Biochemist: What surface does this minibinder cover on its target, a Sel1 repeat-containing protein from Pseudomonadota?

The target sequence is MSPNERQHLLETAQAEIDSGSCKAAEKILRPLVAEKWPEALFLYASFSIAGTETEEGFERRHLALVTEAAQLGHPPALYLLGVYYDVGDCVVKDQSVASAWFKKAAEAGYARAMLSHGLDLFHGSNRIVKNREAGLDFIRQACEEGVVDAQNALEHLKT

The starting binder is EDIKEQFEEIVEKYEELMEAVEELSESGNKSLLSDAEELLRELKKLIERYYKLMENADEDEDEDEAKQMFFSLRREIVVEMKVIERLIDVFK

Structure prediction before any mutation:
């Protein structure tokens, strides 16, 4: 399967999810999930088919799939795990663990995580050793990736 | 139940973020304040969708389907709140 074919299937599956056609989305995603494509794991984590699992079962599957996608380097999954550990959603709150996931997400190119990790470095937050220059470098990368508020943030912090 | 408790927590956190953004008005950075206020408006829309879903939960709906919609929407709200928190951190 070519990367273009895979991307088309992922876009089709997302459209089916958006329209409420979760059975169709699962059918499209099934072979991609079996091959462990992290984008497909992450999409499959976002919905459940009514009557096939309990709420608790869905939550466990969601966390497992997001974690697997993150371990495979999927930037949105890395960021989402960071948020979960930061607030204690689905997991026991641990801001040191959250900071580690945000760092991985930023290094993997997730633009919102570049701003988050950059601020942690700038301030020395979440048990990260303060490094203002490295922090500003990440915030600049967030600007280059089009994070709307990163430019104003960068200008504020330089003053 | 659990959904009502979640909503109350969400509203509480939203109010905390509102207060933090209001304190930023003294910073003199109008562009950053405008960014924060826009993000708060988007978060409010998500919270309003959560509330409407909660109001309709007892009206002949599939309970499992409703719980799925709450799960997805709660995830969007949590992510958006984190985005706003990080923007507020710029002023530290």
């Amino acid at each position: 399967m070519s990367p273009n074919e895979r991307q088309h299937l992922l876009e089709t599956a997302q459209a089916e999810i958006d329209s409420g056609s979760c059975k169709a989305a699962e059918k499209i995603l099934r072979p991609l999930v079996a091959e462990k494509w992290p984008e497909a794991l992450f999409l499959y984590a976002s919905f459940s088919i009514a009557g096939t699992e309990t709420e608790e079962g869905f939550e466990r599957r969601h966390l497992a799939l997001v974690t697997e996608a993150a371990q495979l380097g999927h930037p949105p999954a890395l960021y989402l795990l960071g948020v979960y550990y930061d607030v204690g959603d689905c997991v026991v709150k641990d801001q040191s663990v959250a900071s580690a996931w945000f760092k991985k997400a930023a290094e993997a190119g997730y633009a919102r995580a570049m701003l988050s990790h950059g601020l942690d470095l700038f301030h020395g937050s979440n048990r990260i050793v303060k490094n203002r220059e490295a922090g500003l470098d990440f915030i600049r990368q967030a600007c280059e990736e089009g994070v709307v508020d990163a430019q104003n943030a960068l200008e504020h912090l330089k003053t | 139940e659990d959904i009502k408790e979640q909503f109350e927590e969400i509203v509480e956190k939203y109010e905390e973020l509102m207060e933090a953004v209001e304190e930023l008005s003294e910073s003199g950075n109008k562009s950053l304040l405008s960014d924060a206020e826009e993000l708060l408006r988007e978060l409010k829309k998500l919270i309003e969708r959560y509330y409407k879903l909660m109001e309709n939960a007892d009206e002949d709906e599939d309970e499992d389907e409703a719980k799925q919609m709450f799960f997805s929407l709660r995830r969007e709200i949590v992510v958006e709140m984190k985005v706003i928190e990080r923007l507020i951190d710029v002023f530290k």

Structural biologist: A long, mostly helical face. The binder's third helix runs from target F58 and H62, past V83 and Y84, to a patch formed by L119, A153, H156 and L157, meeting acidic E55, D89, D86 and D120 along the way. Its second helix lies against target D149, N152 and H156. The structures and the direction of every binding change are computed, with no measurement to confirm them.

Biochemist: Each trial makes substitutions in the best design so far. What does E1M+V90F do?

Structural biologist: The modelled interaction gets weaker. Binder position 1 has no steady contact either way. Binder V90 sits against target L119, A153, H156 and L157. Phenylalanine keeps these and reaches F122, but the binder shifts, and its N29 and L32 lose H156. The ring may be too bulky here.

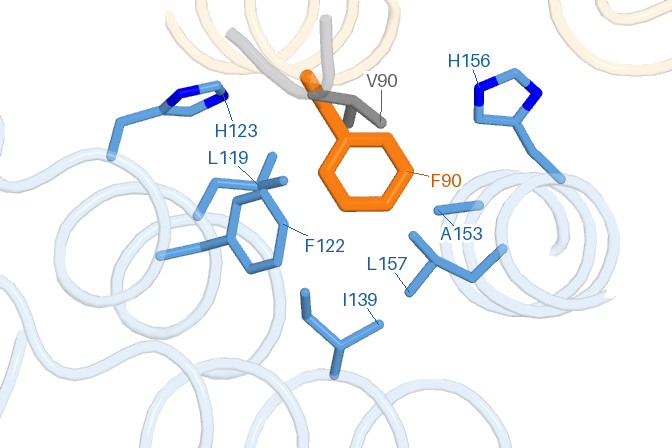
V90F near target L119, F122, A153 and H156, with the old side chain gray, the new one orange and target residues blue. These views use one predicted model apiece and draw its polar contacts as dashes; the text counts only contacts that most of the models share.

Biochemist: And Q6R+R86K?

Structural biologist: A predicted gain, so both are kept. In the first helix, binder Q6 has no lasting contact, whereas arginine forms a salt bridge with target E55. Binder K86 retains the arginine's bridge to target D120 and its contact with S116, though not L119. The added charge pair is a plausible cause, but neither substitution is tried alone.

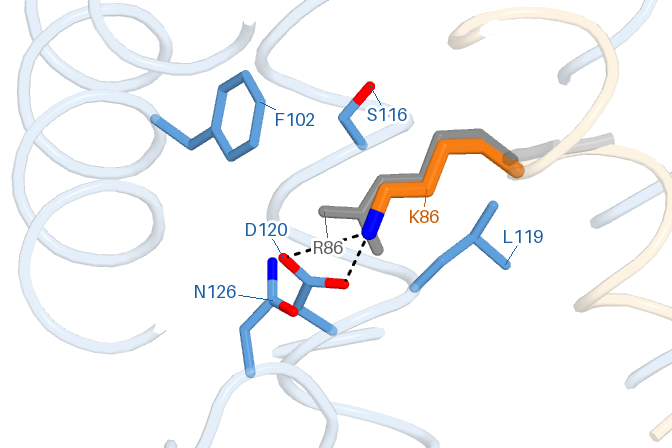
R86K with target S116, L119 and D120.

Biochemist: What about D2T+L87Y?

Structural biologist: Predicted affinity increases, and both carry forward. Threonine removes the binder's negative D2 from beside target E55. Binder Y87 rests on target D149 as leucine did, and adds a hydrogen bond to its backbone. Less repulsion, the new bond, or both could be responsible.

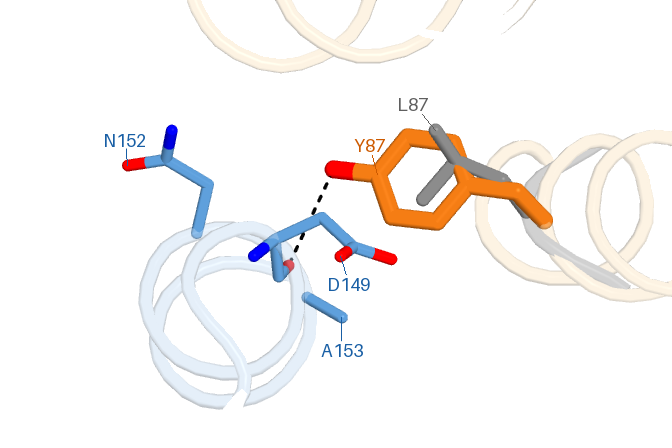
L87Y with target D149, N152 and A153.

Biochemist: How does I3V+Q68F fare?

Structural biologist: It underperforms badly in silico. Binder position 3 stays off the interface. Binder Q68 lies against target F47, while phenylalanine meets S48 and F58 instead. Farther along, the binder's D35 loses its hydrogen bond to target N152, and its K86 the bridge to D120. Accommodating the ring may disturb distant contacts.

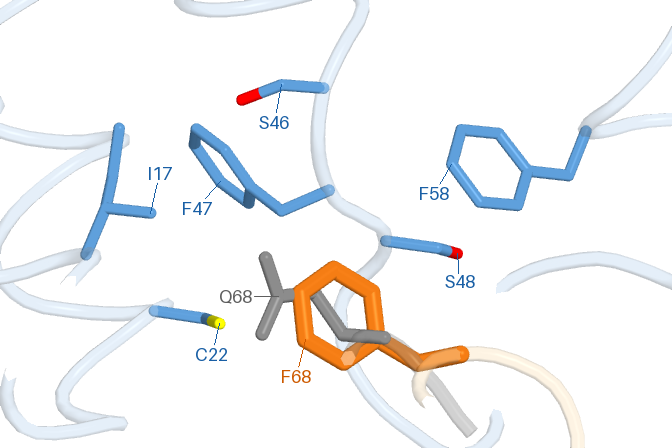
Q68F with target F47, S48 and F58.

Biochemist: And E65K+F71Y?

Structural biologist: The pair is predicted to be harmless, but no better, and is not kept. Binder K65 reaches target S19 and G20, where glutamate had no steady partner. Binder Y71 lies on target F58 and H62 just as phenylalanine does, so either ring seems to serve.

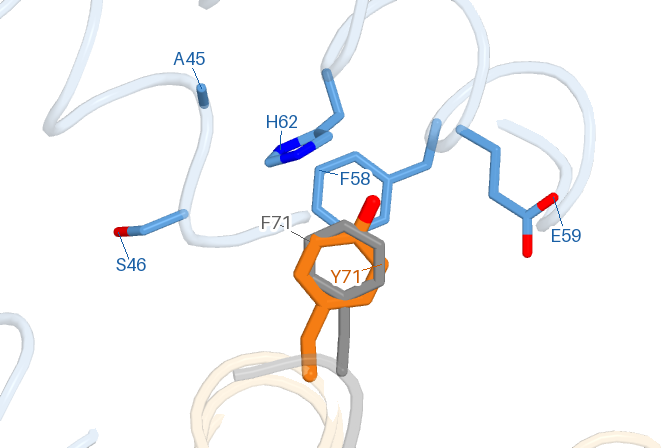
F71Y with target F58, E59 and H62.

Biochemist: What happens with L32P+K82I?

Structural biologist: A large predicted loss. Binder L32 rests on target N152 and H156; proline gives up both and may distort the second helix. Binder I82 touches target D86 and V87, but cannot make the lysine's salt bridge to D86. Either change could be costly.

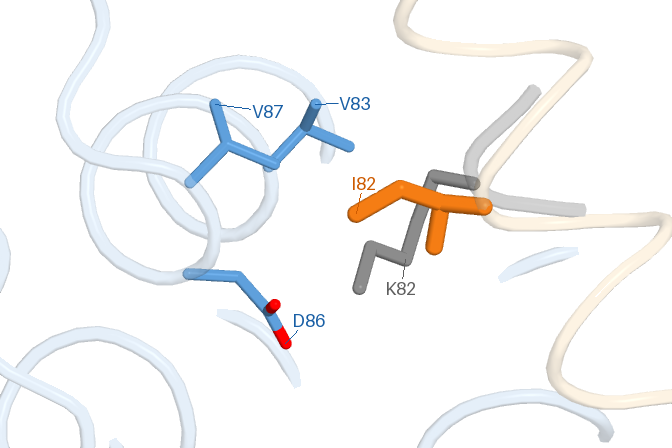
K82I with target V83, D86 and V87.

Biochemist: And D89A+K92L, at the binder's C-terminus?

Structural biologist: Predicted affinity decreases. Binder residue 89 hydrogen-bonds to target H123 through its backbone, which alanine still does, and binder residue 92 only grazes H123 before and after. The contacts don't explain this result.

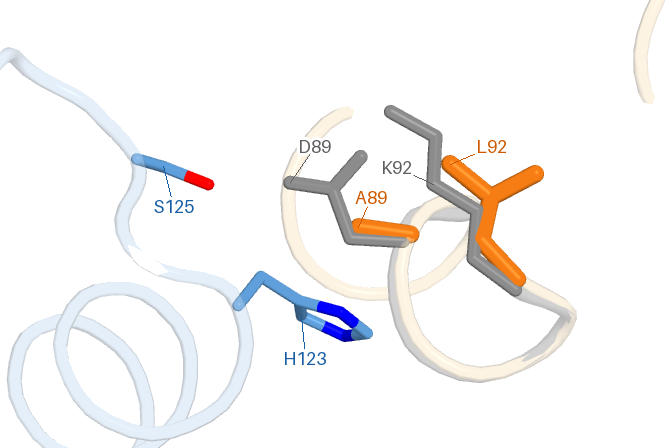
D89A+K92L with target H123 and S125.

Biochemist: What does N29D+V90F give?

Structural biologist: The modelled interaction gets much weaker. In a binder loop, N29 hydrogen-bonds to target H156, and aspartate loses that link. Binder F90 still covers the patch around target L119, but the binder's Y87 and D89 lose their hydrogen bonds to target D149 and H123. Both trials with F90 fare worse, which casts suspicion on it without isolating it.

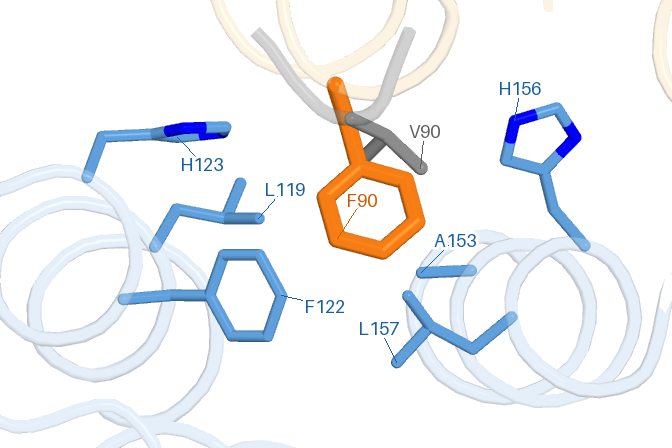
V90F with target L119, H123, A153 and H156.

Biochemist: How about L32V+F91G?

Structural biologist: It is predicted to be very harmful, and the binder cannot be placed reliably, so the new contacts are unknown. Valine shortens the binder side chain lying on target N152 and H156. Glycine removes a ring that brushes H156, and may loosen the helix end.

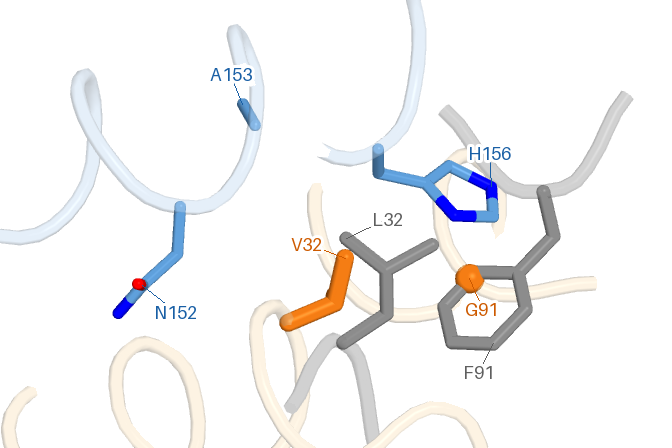
L32V+F91G with target N152, A153 and H156.

Biochemist: And T2Y+D89Y?

Structural biologist: Predicted affinity decreases sharply, with no trustworthy model of the complex. Beforehand, binder T2 has no steady contact and binder D89 bonds to target H123 through its backbone. Tyrosine adds bulk at both sites, but the cause remains unclear.

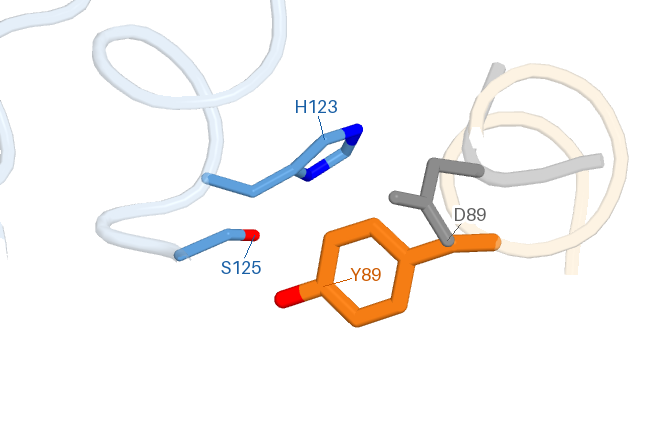
D89Y with target H123 and S125, the variant laid onto the earlier design's pose.

Biochemist: What about R75K+Y87I?

Structural biologist: A large predicted loss. Binder R75 lies against target Y84, and lysine trades that for a salt bridge with target D89. Binder I87 still touches target D149, but has no hydroxyl to bond to its backbone. The new bridge apparently fails to make up for what is lost.

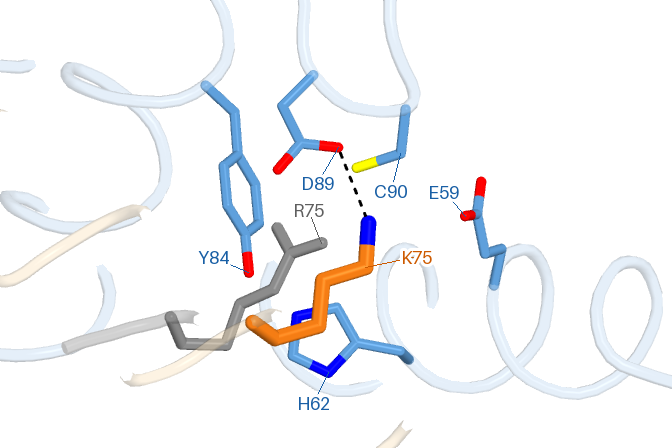
R75K with target Y84, D89 and C90.

Biochemist: And R74F+R75Y?

Structural biologist: This variant falls far behind in silico, and its placement is uncertain. Phenylalanine cannot make binder R74's salt bridge to target D89, and tyrosine replaces the flexible binder side chain on target Y84. Lost charge pairing or crowding by the rings could be to blame.

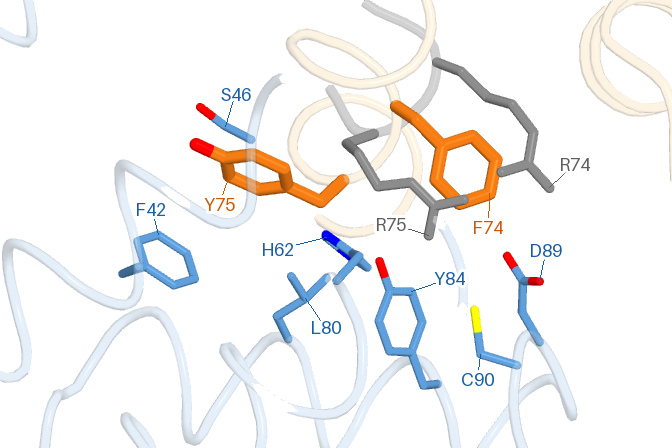
R74F+R75Y with target H62, Y84 and D89.

Biochemist: How does L32K+L73V do?

Structural biologist: The modelled interaction gets far weaker, again without a dependable pose. Lysine puts a charge where binder L32 meets target N152 and H156. Binder L73 has no steady target contact, though valine might affect the fold. Every replacement of L32 accompanies a large predicted loss, suggesting that leucine matters, although each has a companion substitution.

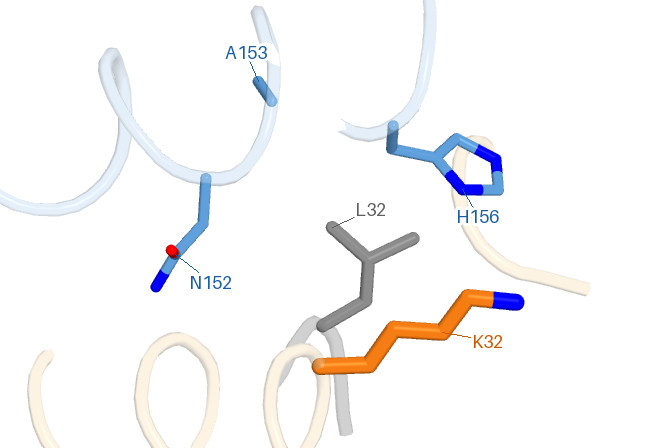
L32K with target N152, A153 and H156.

Biochemist: And R75M+K82S?

Structural biologist: It strongly outperforms the best design so far in silico and takes its place. Binder M75 keeps the contact with target Y84, using a flexible, uncharged side chain. Binder S82 stays on target V83 and swaps the salt bridge to D86 for a hydrogen bond. Binder V78 now settles on target Y84 and D89, and binder R6 pairs with target E59, although binder V90 loses H156 and L157. The smaller side chains may let the middle of the helix sit more snugly, but the credit belongs to the pair.

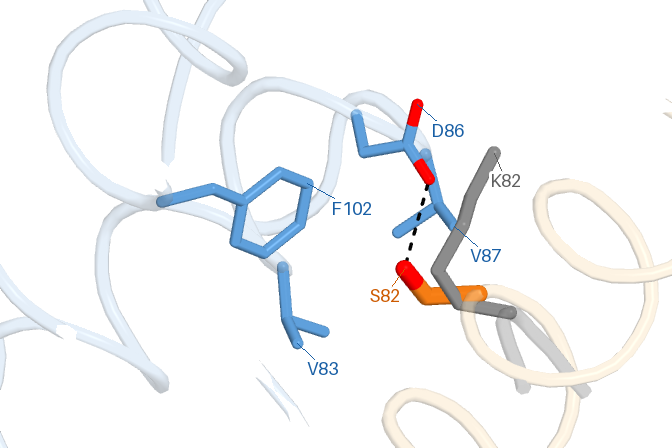
K82S with target V83, D86 and V87.

Biochemist: What does V78A+V79E do?

Structural biologist: Predicted affinity is about unchanged, so neither is kept. Binder V78 lies on target Y84, V87 and D89, whereas alanine only skims that area, and binder M75 loses Y84. Binder E79 keeps valine's contact with target V83 and adds Y79. These changes may offset each other.

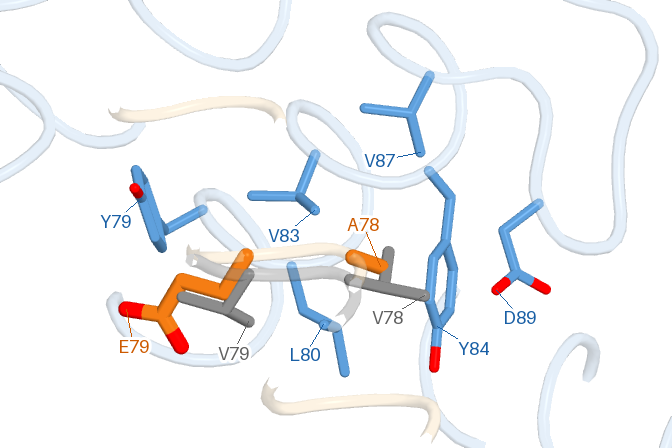
V78A+V79E with target Y79, V83, Y84 and V87.

Biochemist: And I10Y+D89N?

Structural biologist: The modelled interaction holds level, and the pair is dropped. Binder position 10 stays out of contact. Asparagine at binder position 89 keeps the backbone bond to target H123 and removes a negative charge near target D120, so that repulsion may cost little.

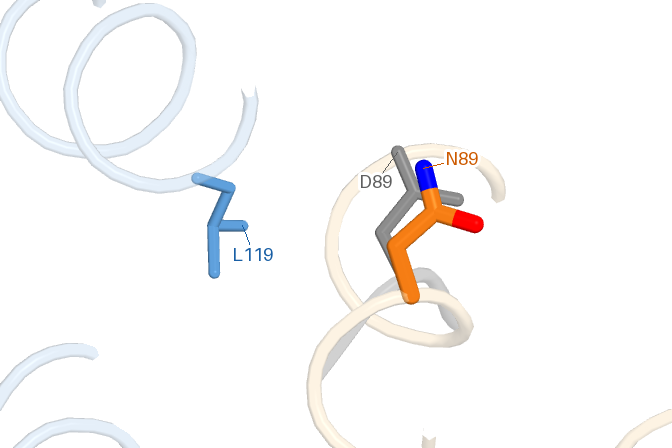
D89N with target L119.

Biochemist: What about D64E+M69K?

Structural biologist: It is predicted to be neutral and is not carried forward. Binder residue 64 touches target A50 with either acidic side chain, and binder residue 69 has no steady partner before or after.

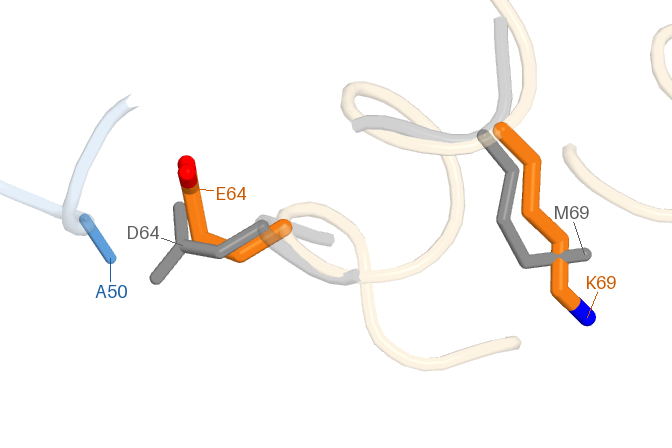
D64E+M69K with target A50.

Biochemist: And Q68V+V90K?

Structural biologist: A large predicted loss. Binder Q68 hydrogen-bonds to the backbone of target S46 and rests on F47; valine loses the bond and scarcely reaches F47. Binder K90 leaves target L119 and A153, a greasy site that probably suits a charge poorly. The binder shifts, and its N29, L32 and D35 lose contacts too.

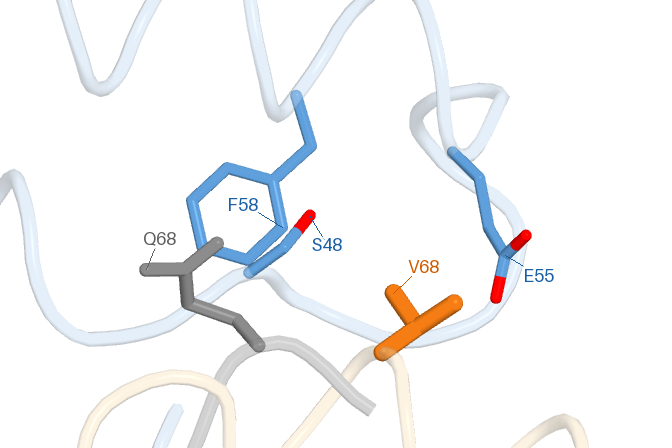
Q68V with target S48, E55 and F58, the old binder laid onto the new pose.

Biochemist: Which design is best overall?

Structural biologist: The one carrying D2T+Q6R+R75M+K82S+R86K+L87Y. Its predicted affinity is far above the starting binder's, and its interface is modelled with confidence.

Its sequence is ETIKERFEEIVEKYEELMEAVEELSESGNKSLLSDAEELLRELKKLIERYYKLMENADEDEDEDEAKQMFFSLRMEIVVEMSVIEKYIDVFK

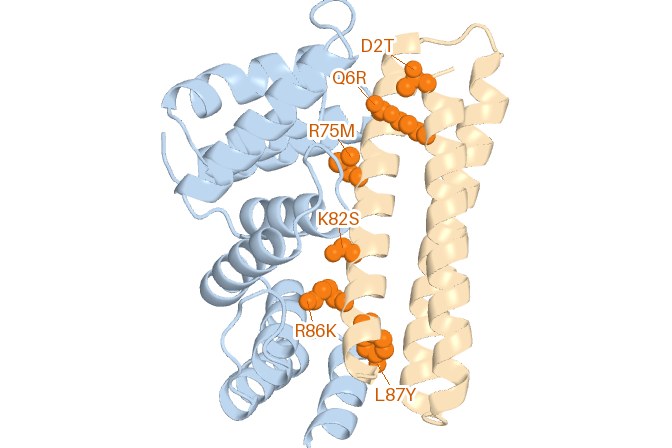
The whole final complex, with the target pale blue, the binder pale orange and side chains that differ from the start as orange spheres.

Biochemist: So what does this target want from a binder?

Structural biologist: With the caution that substitutions come in pairs, the predictions favor positive binder residues at 6, 74 and 86, facing target E55 or E59, D89 and D120, and a neutral residue at binder position 2. Along the third helix, they favor glutamine at 68 by target S46 and F47, an aromatic ring at 71 on F58 and H62, methionine at 75 on Y84, and a small polar serine at 82 beside D86. Toward the far end, they favor binder Y87 against target D149, compact V90 on L119 and A153, and binder N29, L32 and D35 along target H156 and N152.

On the binder, they argue against replacing L32, hydrophobic residues at 68, paired rings at 74 and 75, and bulk or charge at 90. An extra salt bridge is no guarantee of a predicted gain, especially when it comes at the expense of existing packing and hydrogen bonds.